# Mutating a nanobody against a PPOX class F420-dependent enzyme

An alanine on a helix sits at the center of this site, its small methyl group surrounded by nonpolar side chains of the binder. The target is a PPOX class F420-dependent enzyme from Actinomycetes, possibly one domain of it, and the binder is a 113-residue nanobody. Every structure and binding change here is a computational prediction, not an experimental observation.

Target sequence: MVELNALVRARLAAPNFWHLATVNPDGSPQVTPMWVDVEGDHVMFNTSRGRVKEENLRRDPRVSLSCVAPENPYDRVEIRGRVVRFVEGDEAERCMDRLAKKYVGTDRYEWLVPGEQRVMVLVEPTRVRHVVGVEPFRPGILP

Starting nanobody: DVQLVESGGGLVQPGGSLRLSCAASESISRTNMLAWYRQGPGEQRELVAVIVRSGRSFYADSVKGRFTISRDNAKNMVYLLMSNLRPEDTAVYYCNRTTPGPWGQGTQVTVSS

Here is the predicted structure of the unmutated complex.
């Protein structure tokens, strides 16, 4: 487990959009945008049963997450990790309501599909990289 | 073109307190992340604290429990309340977005006996 520093925690806690990579059965990658948050030392996101990413993660817990700052595409965070817990039921639904409040401002998630089962996913970070600018040189591309 | 202007620094004895202010030229109500940084003599600039739009805050280990970041969106202000100050807190303090734009002049904090 790798510790998340204050900047990375804030990047997860603010309403930034992250791209989540999972591994398909044939070993190829899938990448999709996600709402996320930070819970203790874990990255958290919410999906539903039967989605490709949900099935991928139950088979292969390896994840990669990427986020660029909205105002600077050269300020980026990469997190590699493993799924350590899936949570379902009322707790997963309350989690989705918290995410809706963060990202769209509503007290409840208003786009529930009848019969859909929400799944809260917790990821243990194994590698974190936060980069601002181009390495090893930072030209004046972004002031 | 958001300008961020730091103020409130000064000389203080160990164990003392100061509140730093950061005035923004434009509304910060929709700004996701705002932060205080510092740079001590001969040191690299380091993050001190960050506050997200919801009001949640996060701190460098060196200042946890002693410093508090806050924001007042109505006044376009970000604050850093520093308590139990130590000589190693001596630095020029800057505020910025977490993807830094141009740095301001900062405000000097000197903690000395």
């Amino acid at each position: 487990m790798v510790e998340l520093n204050a900047l990375v925690r804030a990047r997860l806690a603010a309403p930034n959009f992250w791209h989540l990579a999972t591994v398909n059965p044939d070993g190829s990658p899938q990448v999709t945008p996600m709402w996320v948050d930070v819970e203790g030392d874990h990255v958290m996101f919410n999906t539903s049963r039967g989605r490709v990413k949900e099935e991928n993660l139950r088979r292969d817990p390896r994840v990669s997450l990427s986020c660029v700052a909205p105002e600077n595409p050269y300020d980026r965070v990469e997190i590699r990790g493993r799924v350590v817990r899936f949570v379902e039921g009322d707790e997963a639904e309350r989690c989705m309501d918290r995410l809706a409040k963060k990202y769209v401002g509503t007290d409840r998630y208003e786009w529930l599909v009848p019969g859909e089962q929400r799944v809260m996913v917790l990821v243990e970070p194994t590698r974190v990289r936060h980069v601002v600018g181009v390495e090893p040189f930072r030209p004046g591309i972004l002031p | 073109d958001v300008q961020l202007v730091e103020s409130g620094g000064g000389l203080v004895q160990p164990g003392g307190s100061l509140r730093l202010s950061c005035a923004a030229s434009e509304s910060i109500s929709r700004t996701n992340m705002l932060a205080w940084y510092r740079q001590g003599p001969g040191e690299q600039r380091e993050l001190v604290a960050v506050i997200v739009r919801s009001g949640r805050s996060f701190y460098a280990d060196s200042v946890k429990g002693r410093f508090t970041i806050s924001r007042d969106n109505a006044k376009n202000m970000v604050y850093l309340l520093m308590s139990n100050l130590r000589p190693e807190d001596t630095a020029v303090y800057y505020c910025n977005r977490t993807t830094p734009g141009p740095w301001g002049q900062g405000t000097q904090v000197t903690v000395s006996s």

Numbering runs sequentially along each chain, not by an antibody scheme. The central alanine is the target's A10, in a helical stretch with A6, L7, R9, R11 and A13. Each candidate mutates the nanobody and is compared with the running best, initially the starting design.

## V52→F + F58→L

In CDR2, V52 rests against the target's A10 and A14, while F58 covers A6, R9, A10 and A13. If we introduce V52→F + F58→L, what happens to binding?

Predicted binding decreases sharply, and the candidate has no reliable docked arrangement. A ring at 52 may crowd the helix while leucine at 58 covers less of it, but this pair cannot separate the effects.

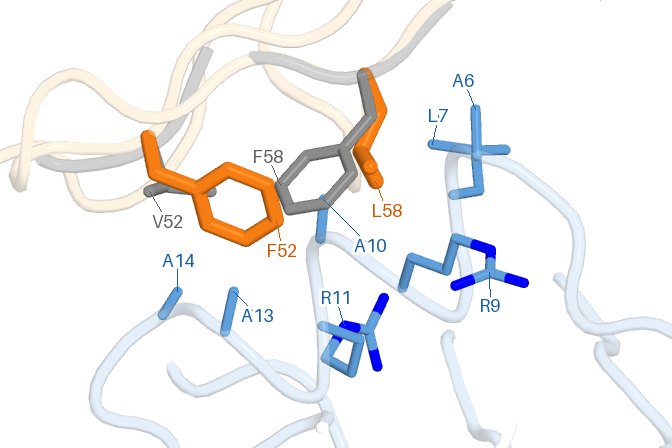
V52→F + F58→L laid onto the earlier pose near target A6, R9, A10, A13 and A14, with old side chains gray, new ones orange and target residues blue. Dashes in these pictures mark polar contacts in a single prediction; the discussion ignores those that don't recur across predictions.

## M33→I

M33 in CDR1 lies against target A10, R11 and A14. Assuming M33→I is introduced, is binding predicted to drop?

No, it is predicted to stay about level, so the running best stands. Isoleucine keeps A10 and A14 but loses R11. Meanwhile the binder's V52 reaches A13, and R56 hydrogen bonds to the backbone of target V38, which may offset the loss.

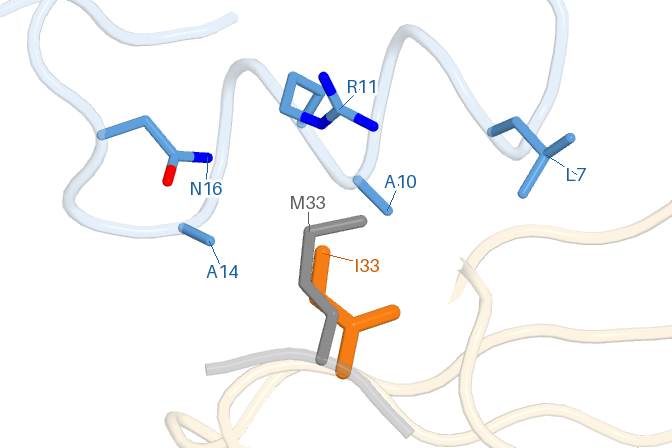
M33→I beside target A10, R11 and A14.

## R53→K

R53 in CDR2 only grazes the target's P15. Does R53→K cost us anything?

No real cost is predicted, and the mutation is not kept. Lysine makes no lasting contact, suggesting that the arginine contributes little.

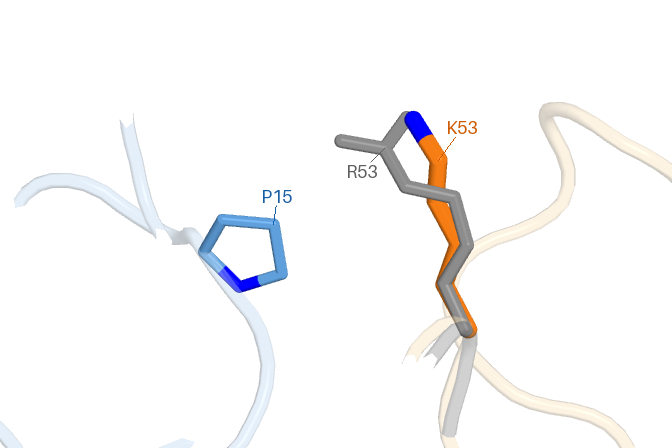
R53→K near target P15.

## F58→R

F58 spreads its ring over target A6, R9, A10 and A13. Does F58→R leave the target bound more firmly?

No, far less firmly in the prediction, with no dependable pose. Arginine probably suits this spot poorly, bringing positive charge onto alanine methyl groups and close to the target's R9.

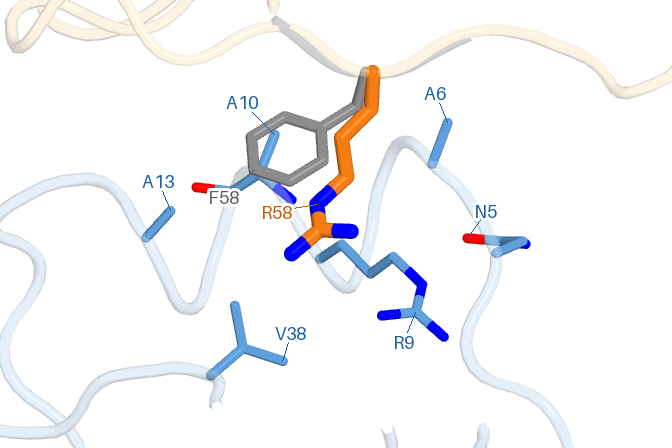
F58→R laid onto the earlier pose, with target A6, R9, A10 and A13.

## R56→Y

R56 in CDR2 forms a salt bridge with D37, on a target strand. So if we introduce R56→Y, does binding go down?

Yes, predicted binding drops steeply, and the nanobody's placement becomes uncertain. Tyrosine has no positive charge to pair with D37, so the salt bridge likely helps anchor the complex.

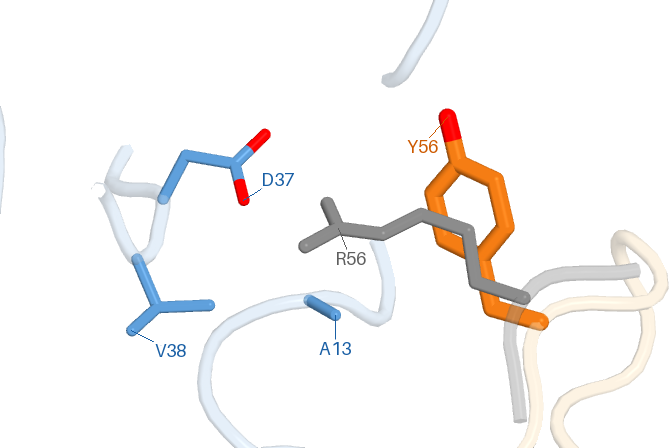
R56→Y with target A13, D37 and V38.

## V50→S

V50 in CDR2 sits against target A6 and A10. What happens to binding with V50→S?

It is predicted to decrease greatly, and no trustworthy pose emerges. Serine is smaller and polar, so it may leave a gap and bury a hydroxyl against nonpolar surface.

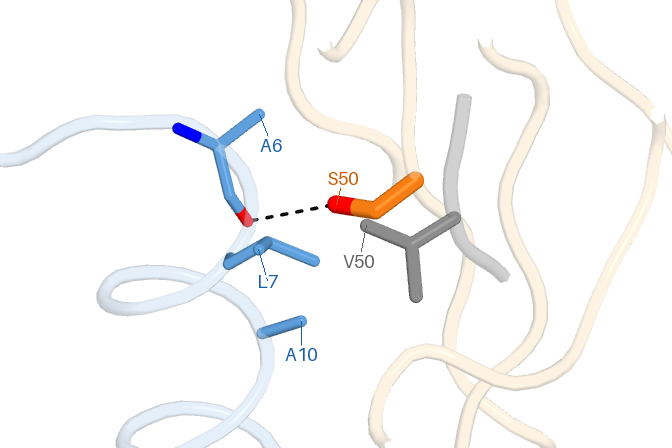
V50→S facing target A6, L7 and A10.

## R97→K

R97 in CDR3 just brushes the target's E71. Suppose we make R97→K: is binding predicted to drop?

No, it is predicted to stay roughly level, and the running best is unchanged. Lysine has no consistent target contact, while the binder's V50 picks up L7. The glancing contact with E71 seems dispensable.

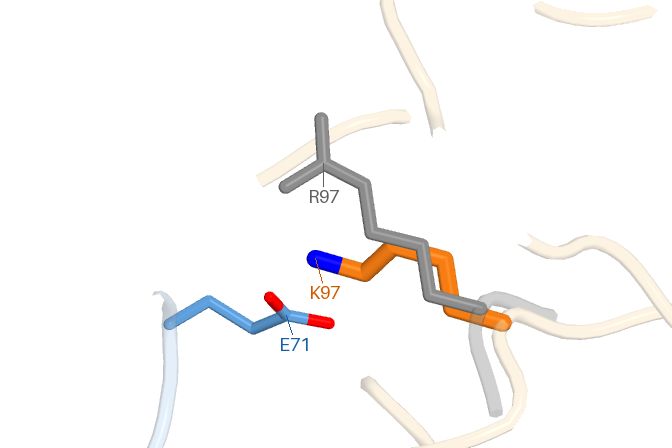
R97→K near target E71.

## V50→I + G101→S

V50 contacts target A6 and A10, whereas G101 in CDR3 has no stable contact. Does V50→I + G101→S cost us any binding?

Yes, much of the predicted binding is lost, along with any convincing pose. Isoleucine's extra carbon may not fit against the helix, or replacing glycine may strain CDR3. Neither mutation is tested alone.

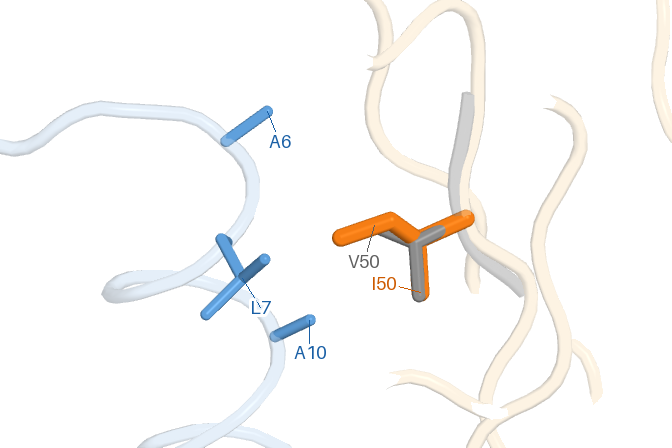
V50→I beside target A6, L7 and A10.

## R53→M + Y59→W

These CDR2 residues lie at the fringe, R53 skimming target P15 and Y59 skimming A6. Does R53→M + Y59→W hold the target more firmly?

No, about as firmly by prediction, so neither is kept. Both replacements make the same faint contacts, probably too far out for their nonpolar surface to help.

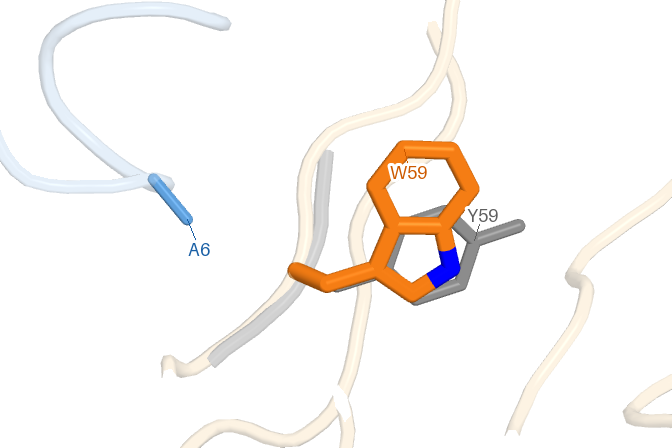
Y59→W near target A6.

## R56→K + T99→Y

R56 pairs with target D37. T99 in CDR3 touches E71, N72 and D75, hydrogen bonding to D75. If we introduce R56→K + T99→Y, does binding go down?

Yes, it is predicted to drop, and the pose is uncertain. Lysine keeps the charge but has less reach, while tyrosine moves the hydroxyl far from its old position. Either could be responsible.

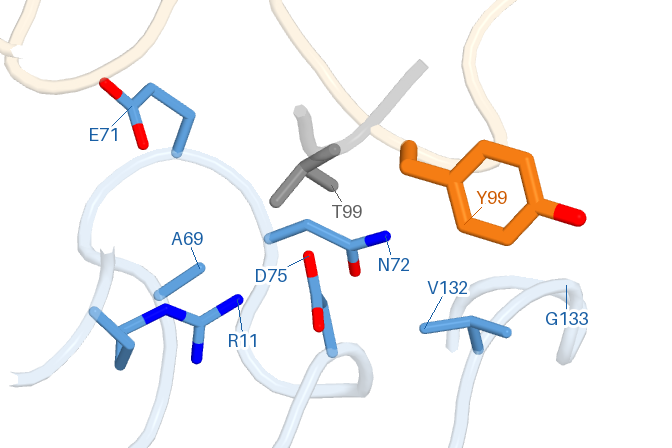
T99→Y among target E71, N72, D75 and V132.

## M33→I + S54→D

M33 meets target A10, R11 and A14, while S54 in CDR2 has no regular contact. What happens to binding with M33→I + S54→D?

Predicted binding increases, making this candidate the running best. I33 keeps A10 and A14, and D54 lightly touches A13. The binder's V52 and R56 now lean on A13, and R56 hydrogen bonds to its backbone. Since M33→I alone is about neutral, the gain plausibly comes from S54→D or the combination, perhaps by settling CDR2.

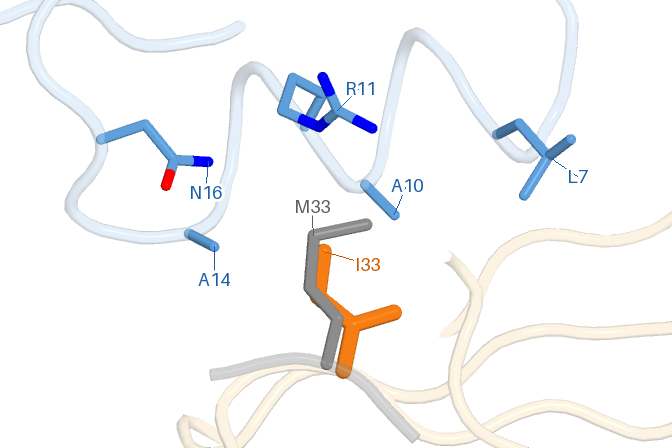
M33→I with target A10, R11 and A14.

## F58→L

F58 still covers target A6, R9, A10 and A13. Assuming F58→L is introduced by itself, is binding predicted to drop?

Yes, it is predicted to drop heavily, leaving no reliable pose. Both leucine and arginine fail to replace the ring in these models, which suggests that its broad, flat shape matters as well as its nonpolar character.

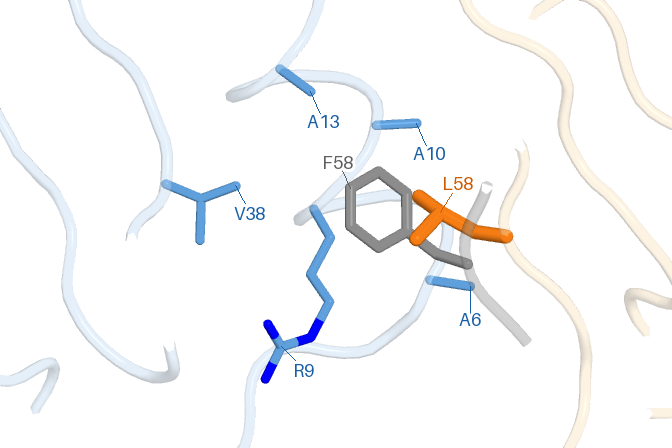
F58→L over target A6, R9, A10 and A13.

## P100→T

P100 in CDR3 makes no persistent contact with the target. Does P100→T cost us anything?

No, it gains predicted binding and joins the running best. T100 meets V132 on a target strand. The binder's T99 gains L7 and V132 but leaves N72, and T98 leaves L7. Removing proline's backbone constraint may let the loop shift toward these nonpolar residues.

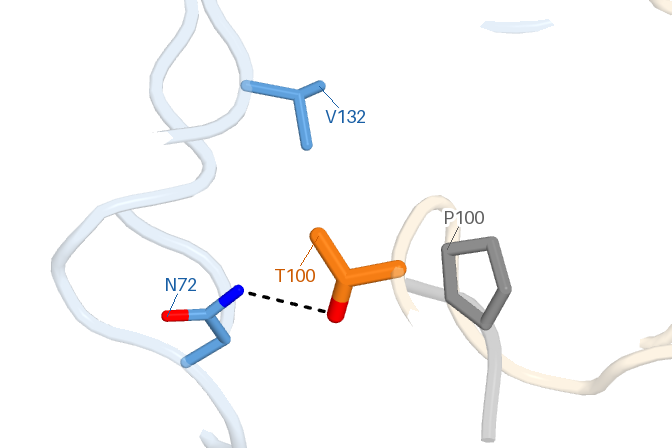
P100→T near target N72 and V132.

## T99→Y

T99 now nestles against target L7, D75 and V132, still hydrogen bonded to D75. Does T99→Y alone leave the target bound more firmly?

No, less firmly according to the model, so threonine stays. Tyrosine retains L7 and V132 but loses D75 entirely. Its ring apparently cannot make up for a well-placed hydroxyl.

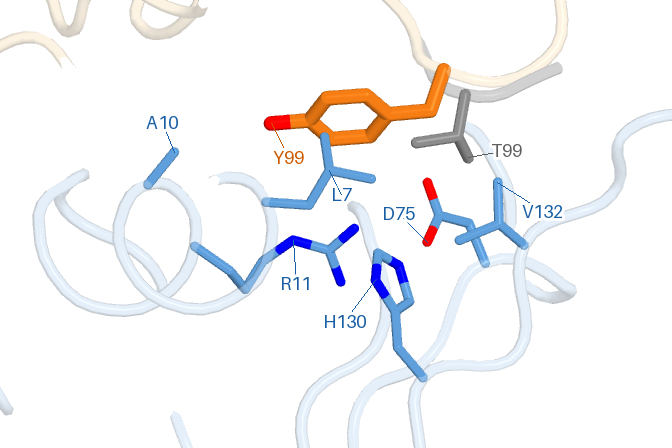
T99→Y with target L7, D75 and V132.

## S57→A

S57 lies between R56 and F58 in CDR2, without a sustained target contact. So if we introduce S57→A, does binding go down?

No, predicted binding holds about steady, and the running best remains. Alanine makes no lasting contact either, so the hydroxyl seems unimportant here.

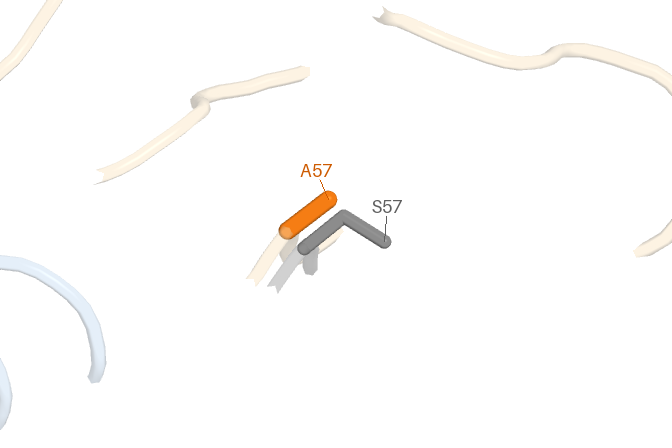
S57→A, with no target residue close enough to draw.

## T31→I

T31 in CDR1 has no steady contact with the target. What happens to binding with T31→I?

It is predicted to increase, and this candidate becomes the running best. Isoleucine also lacks a regular target contact, so the contacts do not explain the gain.

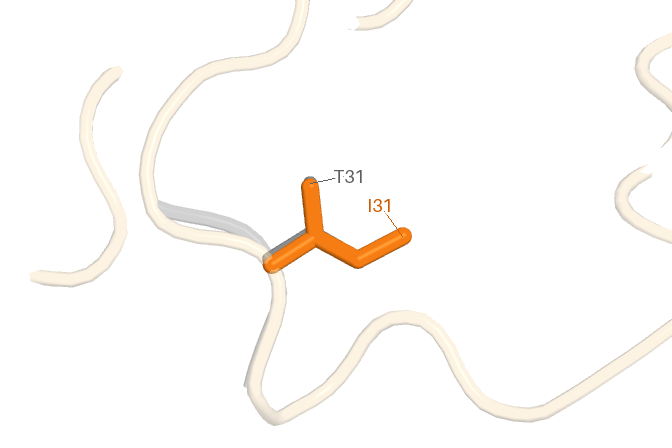
T31→I, with no target residue near enough to show.

## V50→F

V50 remains against target A6 and A10. Suppose we make V50→F: is binding predicted to drop?

Yes, the predicted drop is large, and no credible pose remains. The ring is probably too bulky. Together with the serine result, this suggests a snug, nonpolar space about the size of valine.

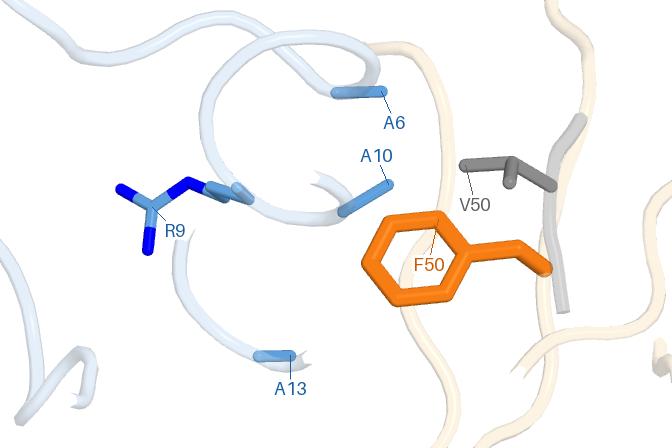
V50→F against target A6, R9, A10 and A13.

## R56→S + T99→I

R56 pairs with target D37, rests on A13 and hydrogen bonds to its backbone, though it also lies near the like-charged K102. T99 touches L7 and V132 and hydrogen bonds to D75. Does R56→S + T99→I cost us any binding?

Yes, the predicted loss is large, and the pose shifts. S56 has no stable contact, while I99 keeps L7 and V132 but loses D75. Both polar anchors disappear together, so their shares of the loss are unknown.

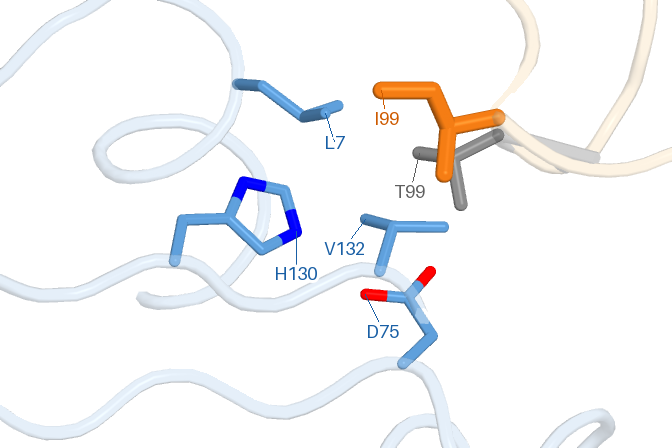
T99→I among target L7, D75, H130 and V132.

## What this target wants from a binder

The best design overall carries T31→I + M33→I + S54→D + P100→T. It is predicted to bind far better than the start, with a confidently modelled interface in which T98 now touches target E71 and T100 touches E135.

Final nanobody: DVQLVESGGGLVQPGGSLRLSCAASESISRINILAWYRQGPGEQRELVAVIVRDGRSFYADSVKGRFTISRDNAKNMVYLLMSNLRPEDTAVYYCNRTTTGPWGQGTQVTVSS

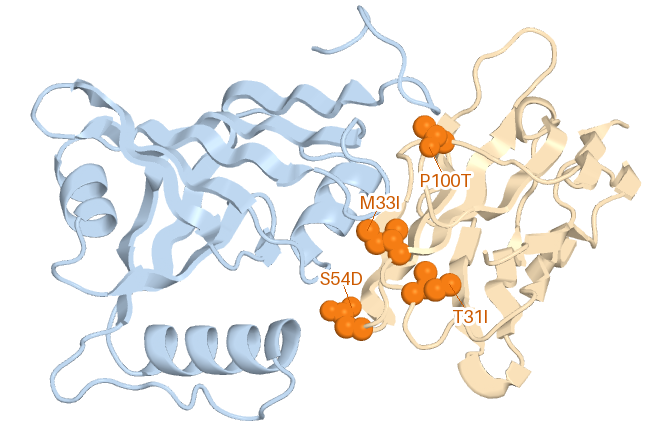
The final complex, target pale blue and binder pale orange, with side chains that differ from the start as orange spheres.

The predictions favor a closely fitted nonpolar face over the target's alanine-rich helix: phenylalanine at binder position 58, valine at 50, and isoleucine or methionine at 33. V52 and the framework's L47 complete that face, although neither is tested alone.

At its edges, they favor arginine at 56 for target D37 and the A13 backbone, and threonine at 99, whose hydroxyl reaches D75 beside L7 and V132. Threonine is preferred to proline at 100. I31 improves predicted binding without an evident contact, and D54 is supported only alongside I33. Positions 53, 57, 59 and 97 tolerate the mutations tried, with no clear gain.

The models argue against losing the ring at 58, putting a small polar or bulky side chain at 50, and giving up the polar links to D37 and D75.